# A nanobody against a PcfJ domain-containing protein

The starting design was a 117-residue nanobody (VHH), modelled against a PcfJ domain-containing protein from Bacteroidales. The target sequence may represent a single domain of that protein.

Target: GLKGKFFGLEFTDGTIVVRVLDSVKAYYDEGNALHHCVGQCEYYLKPNTLVFSARIEDKRVETVELSLETFKVLQSRGLCNKNTKYHKRIMNLVHKNIALIRKRMAA

Starting design: DVQLVESGGGVVQPGGSLRLSCVASGYTSSISRMGWYRQAPGKEREKVAHIYTNGYTDYADSAKGRFTISRDESKNTVYLQMNSLRPEDTAAYYCRAYSTRYDTEYWGQGTLVTVSS

The predicted pose of the binder on its target:
Amino acid sequence: GLKGKFFGLEFTDGTIVVRVLDSVKAYYDEGNALHHCVGQCEYYLKPNTLVFSARIEDKRVETVELSLETFKVLQSRGLCNKNTKYHKRIMNLVHKNIALIRKRMAA
Amino acid sequence: DVQLVESGGGVVQPGGSLRLSCVASGYTSSISRMGWYRQAPGKEREKVAHIYTNGYTDYADSAKGRFTISRDESKNTVYLQMNSLRPEDTAAYYCRAYSTRYDTEYWGQGTLVTVSS
């Protein structure tokens, strides 16, 4: 789809791994696991956002929505739309890798 | 499908160096982390190194300080620079690529490294 150029993006700081949601199934799995609606609300259809799953040891921590127009994080939410103790660190990891996201956008 | 082709293996003396290459081809758009594993005769396959799309690297203890993994995304190629080689580094070296989209891994056919006098 339109977001295929971002597939495979996976950033880490050694503990937190942030990866692009790259299928409709991935959106539903993310929403079901963290009890929010990114799948049911069809976030995969929103034209100018990119959605990531932030994980520690492959366990989901927060879901990150990034604007592809401004390259700012619109929200990062954990279980039941609450921030976790990792929120600031997740935001920092995404912000540090904006250049890579921009490079994929330009491709 | 994704195909991985390793090259650069050979026979070297202790203390020598080798550089392994792995070229990915096919449906590579969902490939995230890539890495190298090795298997010595009679031993289980073990991780040597991983590299993530943001360039972060992760090494097995046996490789730290001697081996360097790197990646050229424009060429879909991952490298393993192996320095200060020891006889215990003798193994078949395998390239691994992980696809987050399909939750699956791909393996190359391997390249043999022999360290002996």

Residues are numbered sequentially along each chain, without an antibody numbering scheme. All structures and binding outcomes were computed, not measured.

The nanobody sat across the target strand running from E10 to T12 and its flanking loops. In CDR1, S32 packed against target G8 and E10 and hydrogen-bonded to E10, while R33 formed a salt bridge with E10 close to the like-charged target R19. CDR2 followed the strand with Y52, T53, N54 and Y56. In CDR3, T100 and R101 reached target F7, R19 and D22, and framework residue E73 paired with R104 on a target helix.

Each trial made substitutions in the binder and was compared with the baseline, the best design up to that point.

## The strand around target E10

Trial 1 changed T to R at position 53, and predicted binding was weaker. Binder T53 had packed against target L9 and hydrogen-bonded to the backbone of E10, in part through its own backbone. The arginine variant could not be placed reliably on the target. A long, charged side chain may be hard to accommodate where the two main chains approach so closely.

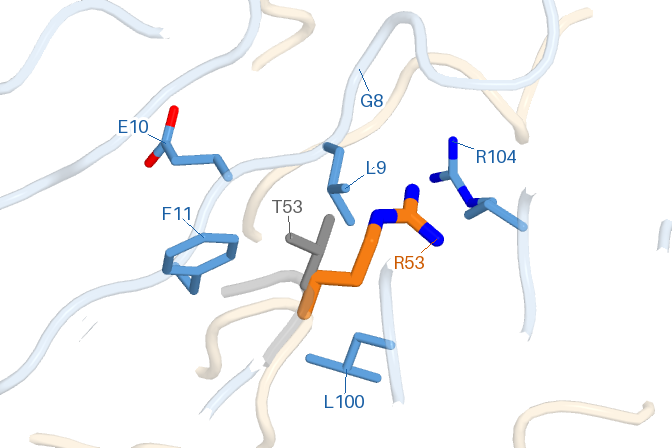
Binder T to R at position 53 near target L9, E10 and F11, with the old side chain gray, the new one orange and target residues blue. Each close-up shows one of several predicted models, with close polar atoms joined by dashes; the discussion ignores those that don't recur across predictions.

Trial 2, R to N at position 33, underperformed in silico. The binder arginine had supplied a salt bridge to target E10, and without it no dependable binding arrangement emerged. Asparagine is shorter and neutral, so the result suggested that pairing with E10 was worth more than relieving any repulsion from target R19.

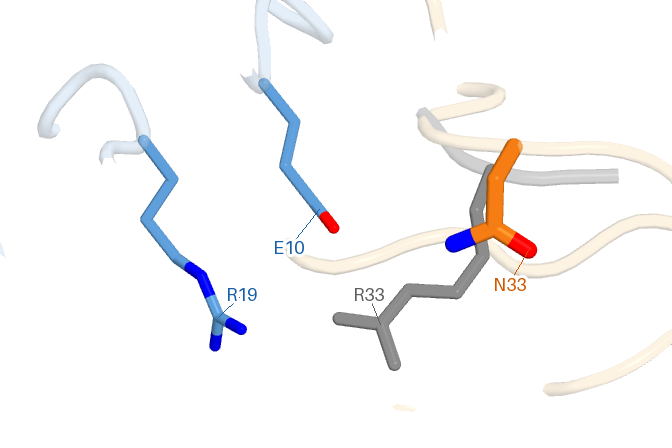
Binder R to N at position 33, beside target E10 and R19.

Trial 3 combined R to I at position 33 with R to A at position 101, and was predicted to be damaging. Isoleucine could not replace the salt bridge to target E10. Alanine removed most of a side chain that had lain against target F7 and D22, at a position that also hydrogen-bonded to D22. The modelled complex became uncertain, and the cost could not be divided between the substitutions.

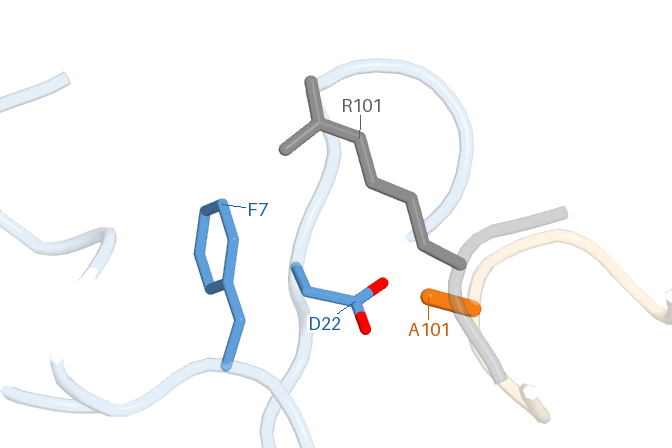
Binder R to A at position 101 near target F7 and D22, with the variant laid onto the earlier design's pose.

In trial 4, Y to L at position 52 and Y to R at position 56 gave weaker predicted binding. Binder Y52 had covered target E10 and T12, and Y56 had continued along T12, D13 and G14. Although arginine might seem a natural partner for D13, the variant had no well-defined placement. The flat rings may have suited this stretch better, though neither substitution was tested alone.

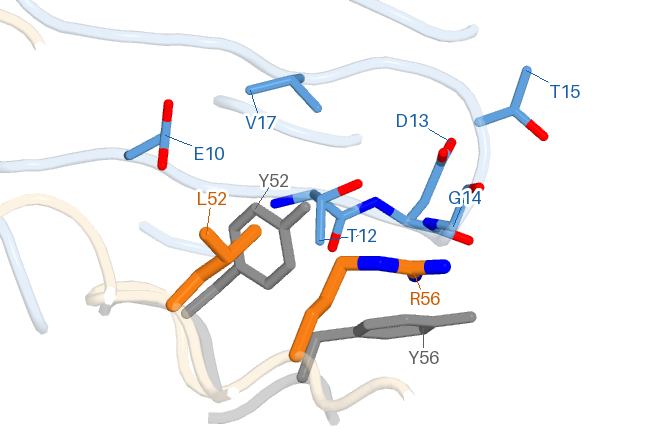
Binder Y to L at position 52 and Y to R at position 56 near target E10, T12, D13 and G14, with the variant laid onto the earlier design's pose.

## The loop around target G8

Trial 5 changed I to L at position 31 and S to T at position 32, and the pair underperformed in silico. Binder I31 had only grazed target G8, whereas S32 had fitted against both G8 and E10. These conservative substitutions left the binding mode unresolved. Threonine keeps the hydroxyl but adds a methyl group, which might have crowded the site, although an effect of leucine on the loop could not be excluded.

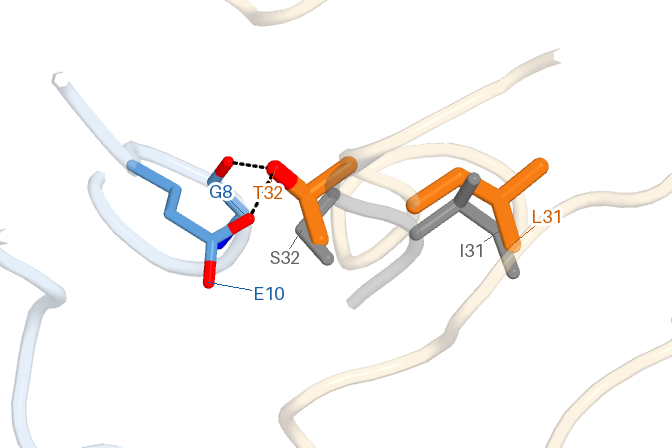
Binder I to L at position 31 and S to T at position 32, near target G8 and E10.

Trial 6 introduced S to I at position 30 and T to Y at position 100, and was predicted to be advantageous. Binder position 30 stayed peripheral, brushing target G8 where it had previously brushed F7 and G8. Binder T100 had packed against target R19 and hydrogen-bonded to D22. Tyrosine gave up that bond but spread across G8, E10 and R19, with hydrogen bonds to the backbone of L9 and V20.

Elsewhere, binder S32 lost its packing against target G8 and its hydrogen bond to E10, and binder E73 switched its salt bridge from target R104 to K103. The broader reach of tyrosine was a plausible source of the gain, but this trial did not isolate it. Both substitutions were carried into the new baseline.

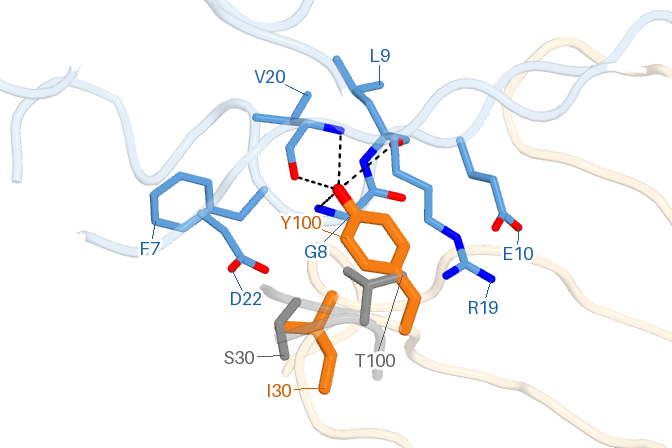
Binder S to I at position 30 and T to Y at position 100, with target G8, L9, E10, R19 and V20.

In trial 7, S to N at position 29 was tolerated, leaving predicted binding about the same. Serine had made glancing contact with target F7, G8 and R104, and asparagine extended this only to a light touch on K5. Binder T53 also gained packing against target L100. Exchanging small polar residues at the rim apparently mattered little, and the baseline kept S29.

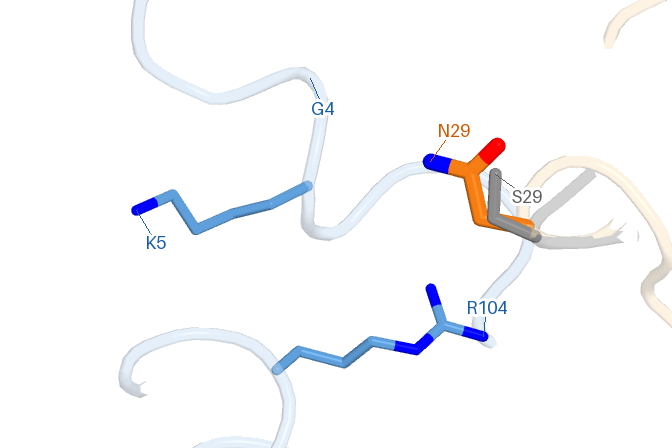
Binder S to N at position 29, near target G4, K5 and R104.

## CDR2 and its neighbouring loops

Trial 8 paired Y to L at position 56 with Y to R at position 100, and predicted binding was much weaker. The substitutions removed one binder ring from target T12, D13 and G14 and another from G8, E10 and R19. No convincing complex was obtained. Arginine would also have brought positive charge toward target R19, but the paired change left the cause open.

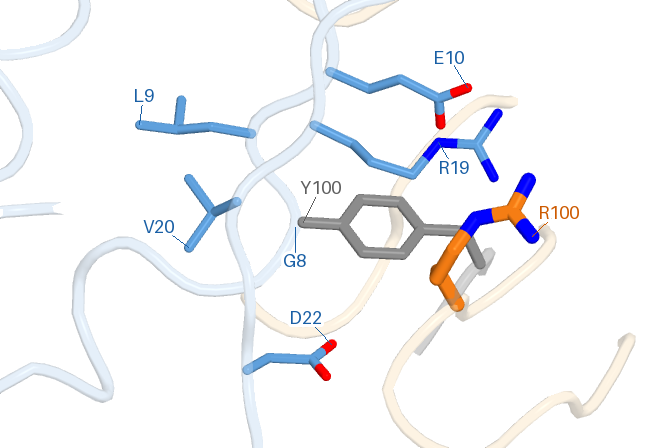
Binder Y to R at position 100, near target G8, E10, R19 and D22.

Trial 9, I to V at position 31 with Y to R at position 52, was predicted to be severely damaging. Binder I31 had lain at the margin of target G8, while Y52 had rested on E10 and T12. The model could not settle on a placement for the variant. Given those contacts, loss of the tyrosine was the likelier cause.

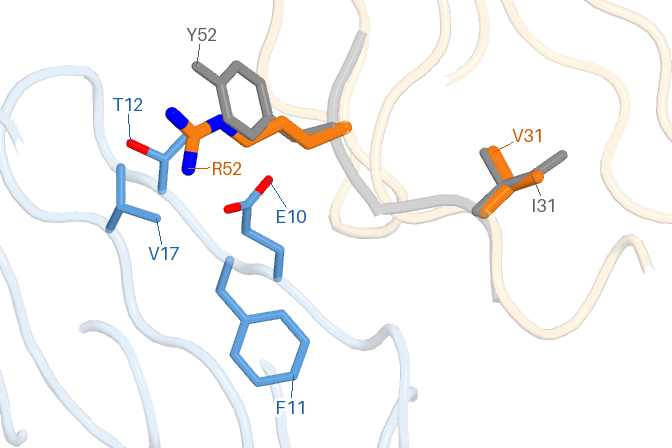
Binder I to V at position 31 and Y to R at position 52, with target E10, F11 and T12 and the variant laid onto the earlier design's pose.

Trial 10 combined I to L at position 30 with Y to R at position 52, and underperformed by a wide margin in silico. Binder I30 had scarcely met target G8, yet the binding arrangement was again uncertain. Arginine at position 52 had now accompanied a large loss alongside different mild substitutions. This strengthened the inference that a positive charge near target E10 could not make up for the ring's packing.

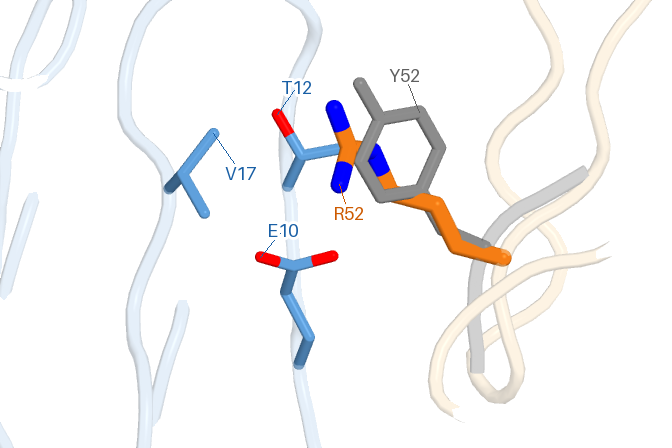
Binder Y to R at position 52 near target E10, T12 and V17, with the variant laid onto the earlier design's pose.

Trial 11 changed T to N at position 53, and predicted binding was much stronger. Like threonine, asparagine packed against target L9 and E10 and kept the hydrogen bonds to the E10 backbone. The new contact lay elsewhere, a backbone hydrogen bond from binder S29 to target R104. The contacts alone did not explain so large a gain. Asparagine is compact, unlike arginine, and lacks threonine's branch next to the backbone, so it may have let CDR2 settle more comfortably. N53 joined the baseline.

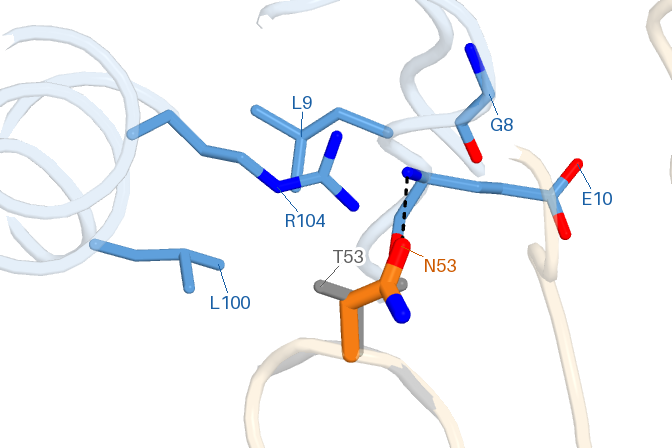
Binder T to N at position 53, with target L9, E10, L100 and R104.

In trial 12, S to Y at position 32 was predicted to be strongly damaging. In the baseline, binder S32 hydrogen-bonded to the backbone of target G8 and packed against E10. With tyrosine, the nanobody's position could no longer be assigned with confidence. The site probably had room for a small hydroxyl-bearing side chain but not for a ring.

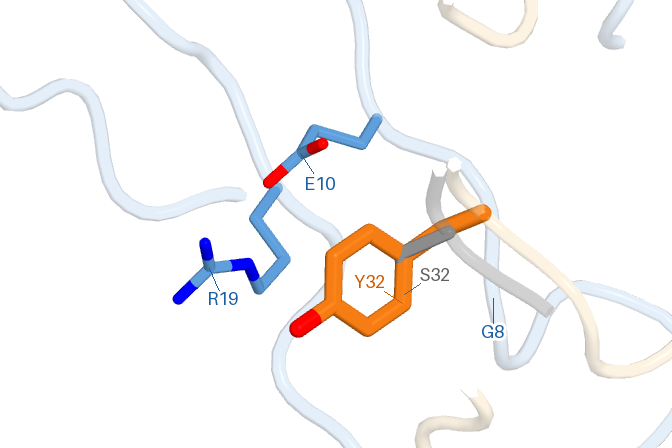
Binder S to Y at position 32, near target G8, E10 and R19.

## CDR3 and the surface around target R19

Trial 13, N to W at position 54 with Y to F at position 100, greatly underperformed in silico. Binder N54 had packed against target F11 and N97 and hydrogen-bonded to the T12 backbone. Binder Y100 had been hydrogen-bonding to the backbone of target G8, L9 and V20. The variant yielded no trustworthy pose. Tryptophan's bulk, the missing tyrosine hydroxyl or both could have been responsible.

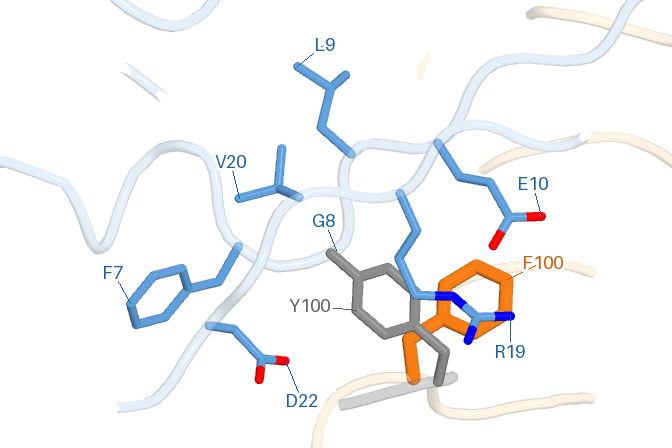
Binder Y to F at position 100, near target G8, L9, R19 and V20.

Trial 14 changed Y to H at position 100 and was predicted to be tolerated, with essentially no change in binding. Histidine preserved the packing against target G8, E10 and R19 and the hydrogen bonds to the G8 and L9 backbone. It packed against V20 instead of hydrogen-bonding to it, and binder R101 lost a salt bridge that it made with target D22 in the baseline. A smaller polar ring could apparently do much the same job. The baseline retained tyrosine.

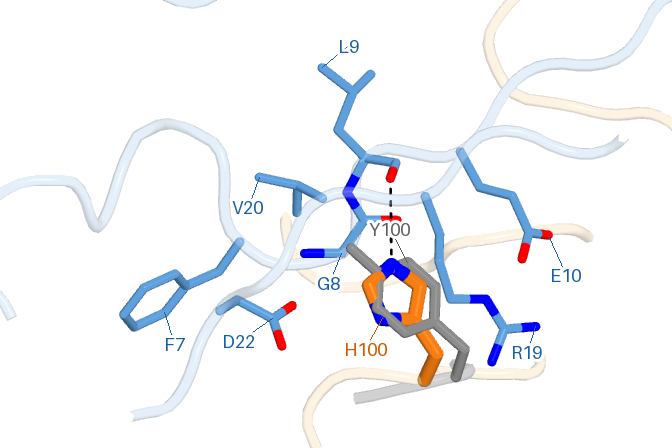
Binder Y to H at position 100, with target G8, L9, E10, R19 and V20.

In trial 15, R to I at position 33 and Y to L at position 100 made predicted binding far weaker. Together they removed the binder's salt bridge to target E10 and the polar ring lying against that same residue. Neither aliphatic side chain can form hydrogen bonds, and the modelled complex was unreliable. The trial did not separate their effects.

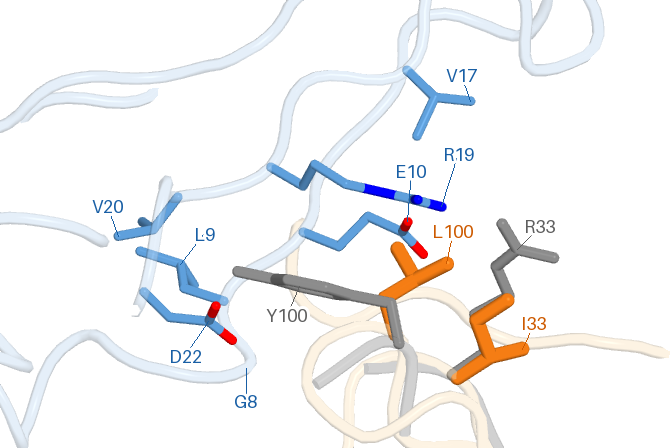
Binder R to I at position 33 and Y to L at position 100 near target E10 and R19, with the variant laid onto the earlier design's pose.

Trial 16 made Y to L at position 100 alone, and was predicted to be highly damaging. Leucine still packed against target R19, but lost the packing on G8 and E10 and the hydrogen bonds to the target backbone. Binder S29 also lost its bond to target R104, and binder R101 its salt bridge to D22. Since the histidine variant had tolerated losing that salt bridge, the missing polar ring was the more persuasive explanation.

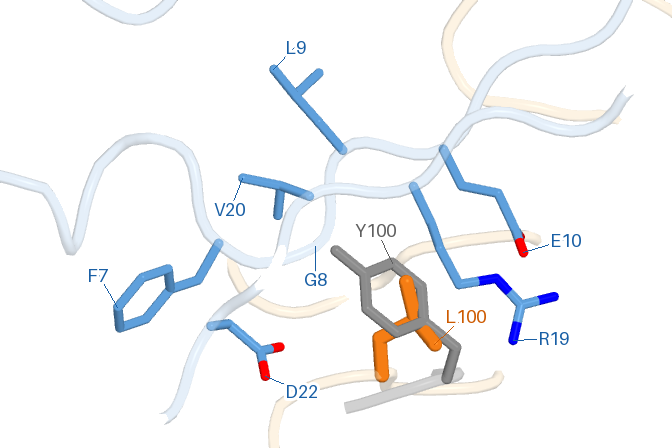
Binder Y to L at position 100, near target G8, E10, R19 and V20.

## What the target wants from a binder

The best design was the baseline established in trial 11, carrying S to I at position 30, T to N at position 53 and T to Y at position 100. It far outperformed the starting design in silico, although its predicted interface was only moderately confident.

Final design: DVQLVESGGGVVQPGGSLRLSCVASGYTSIISRMGWYRQAPGKEREKVAHIYNNGYTDYADSAKGRFTISRDESKNTVYLQMNSLRPEDTAAYYCRAYSYRYDTEYWGQGTLVTVSS

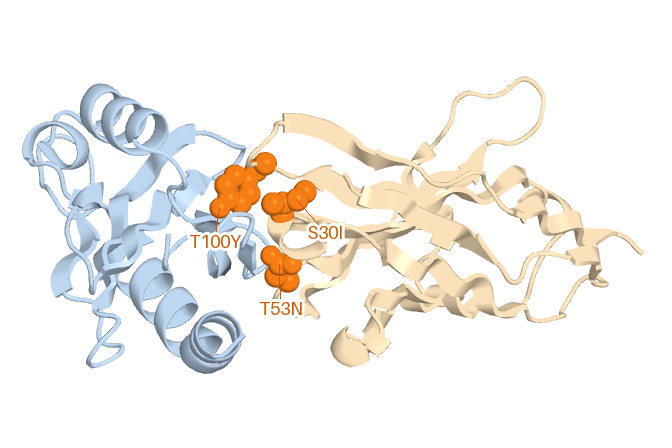
The whole final complex, with the target pale blue, the binder pale orange and side chains that differ from the start as orange spheres.

The predictions favored a binder that surrounded target E10 and hydrogen-bonded to the nearby backbone. The clearest preferences in the binder were for a small serine at position 32, arginine at 33 to pair with E10, a compact asparagine at 53, and a ring capable of hydrogen bonding at 100, either tyrosine or histidine.

The predictions also favored keeping binder Y52 and Y56 along target E10 to G14, N54 at the T12 backbone, and R101 against F7 and D22, though these were only ever changed in pairs. Binder position 29 accepted asparagine, and the separate value of I30 remained unknown. The substitutions most clearly disfavored were those that put bulk at positions 32 or 53, took away the charge at 33, or replaced the polar ring at 100 with leucine.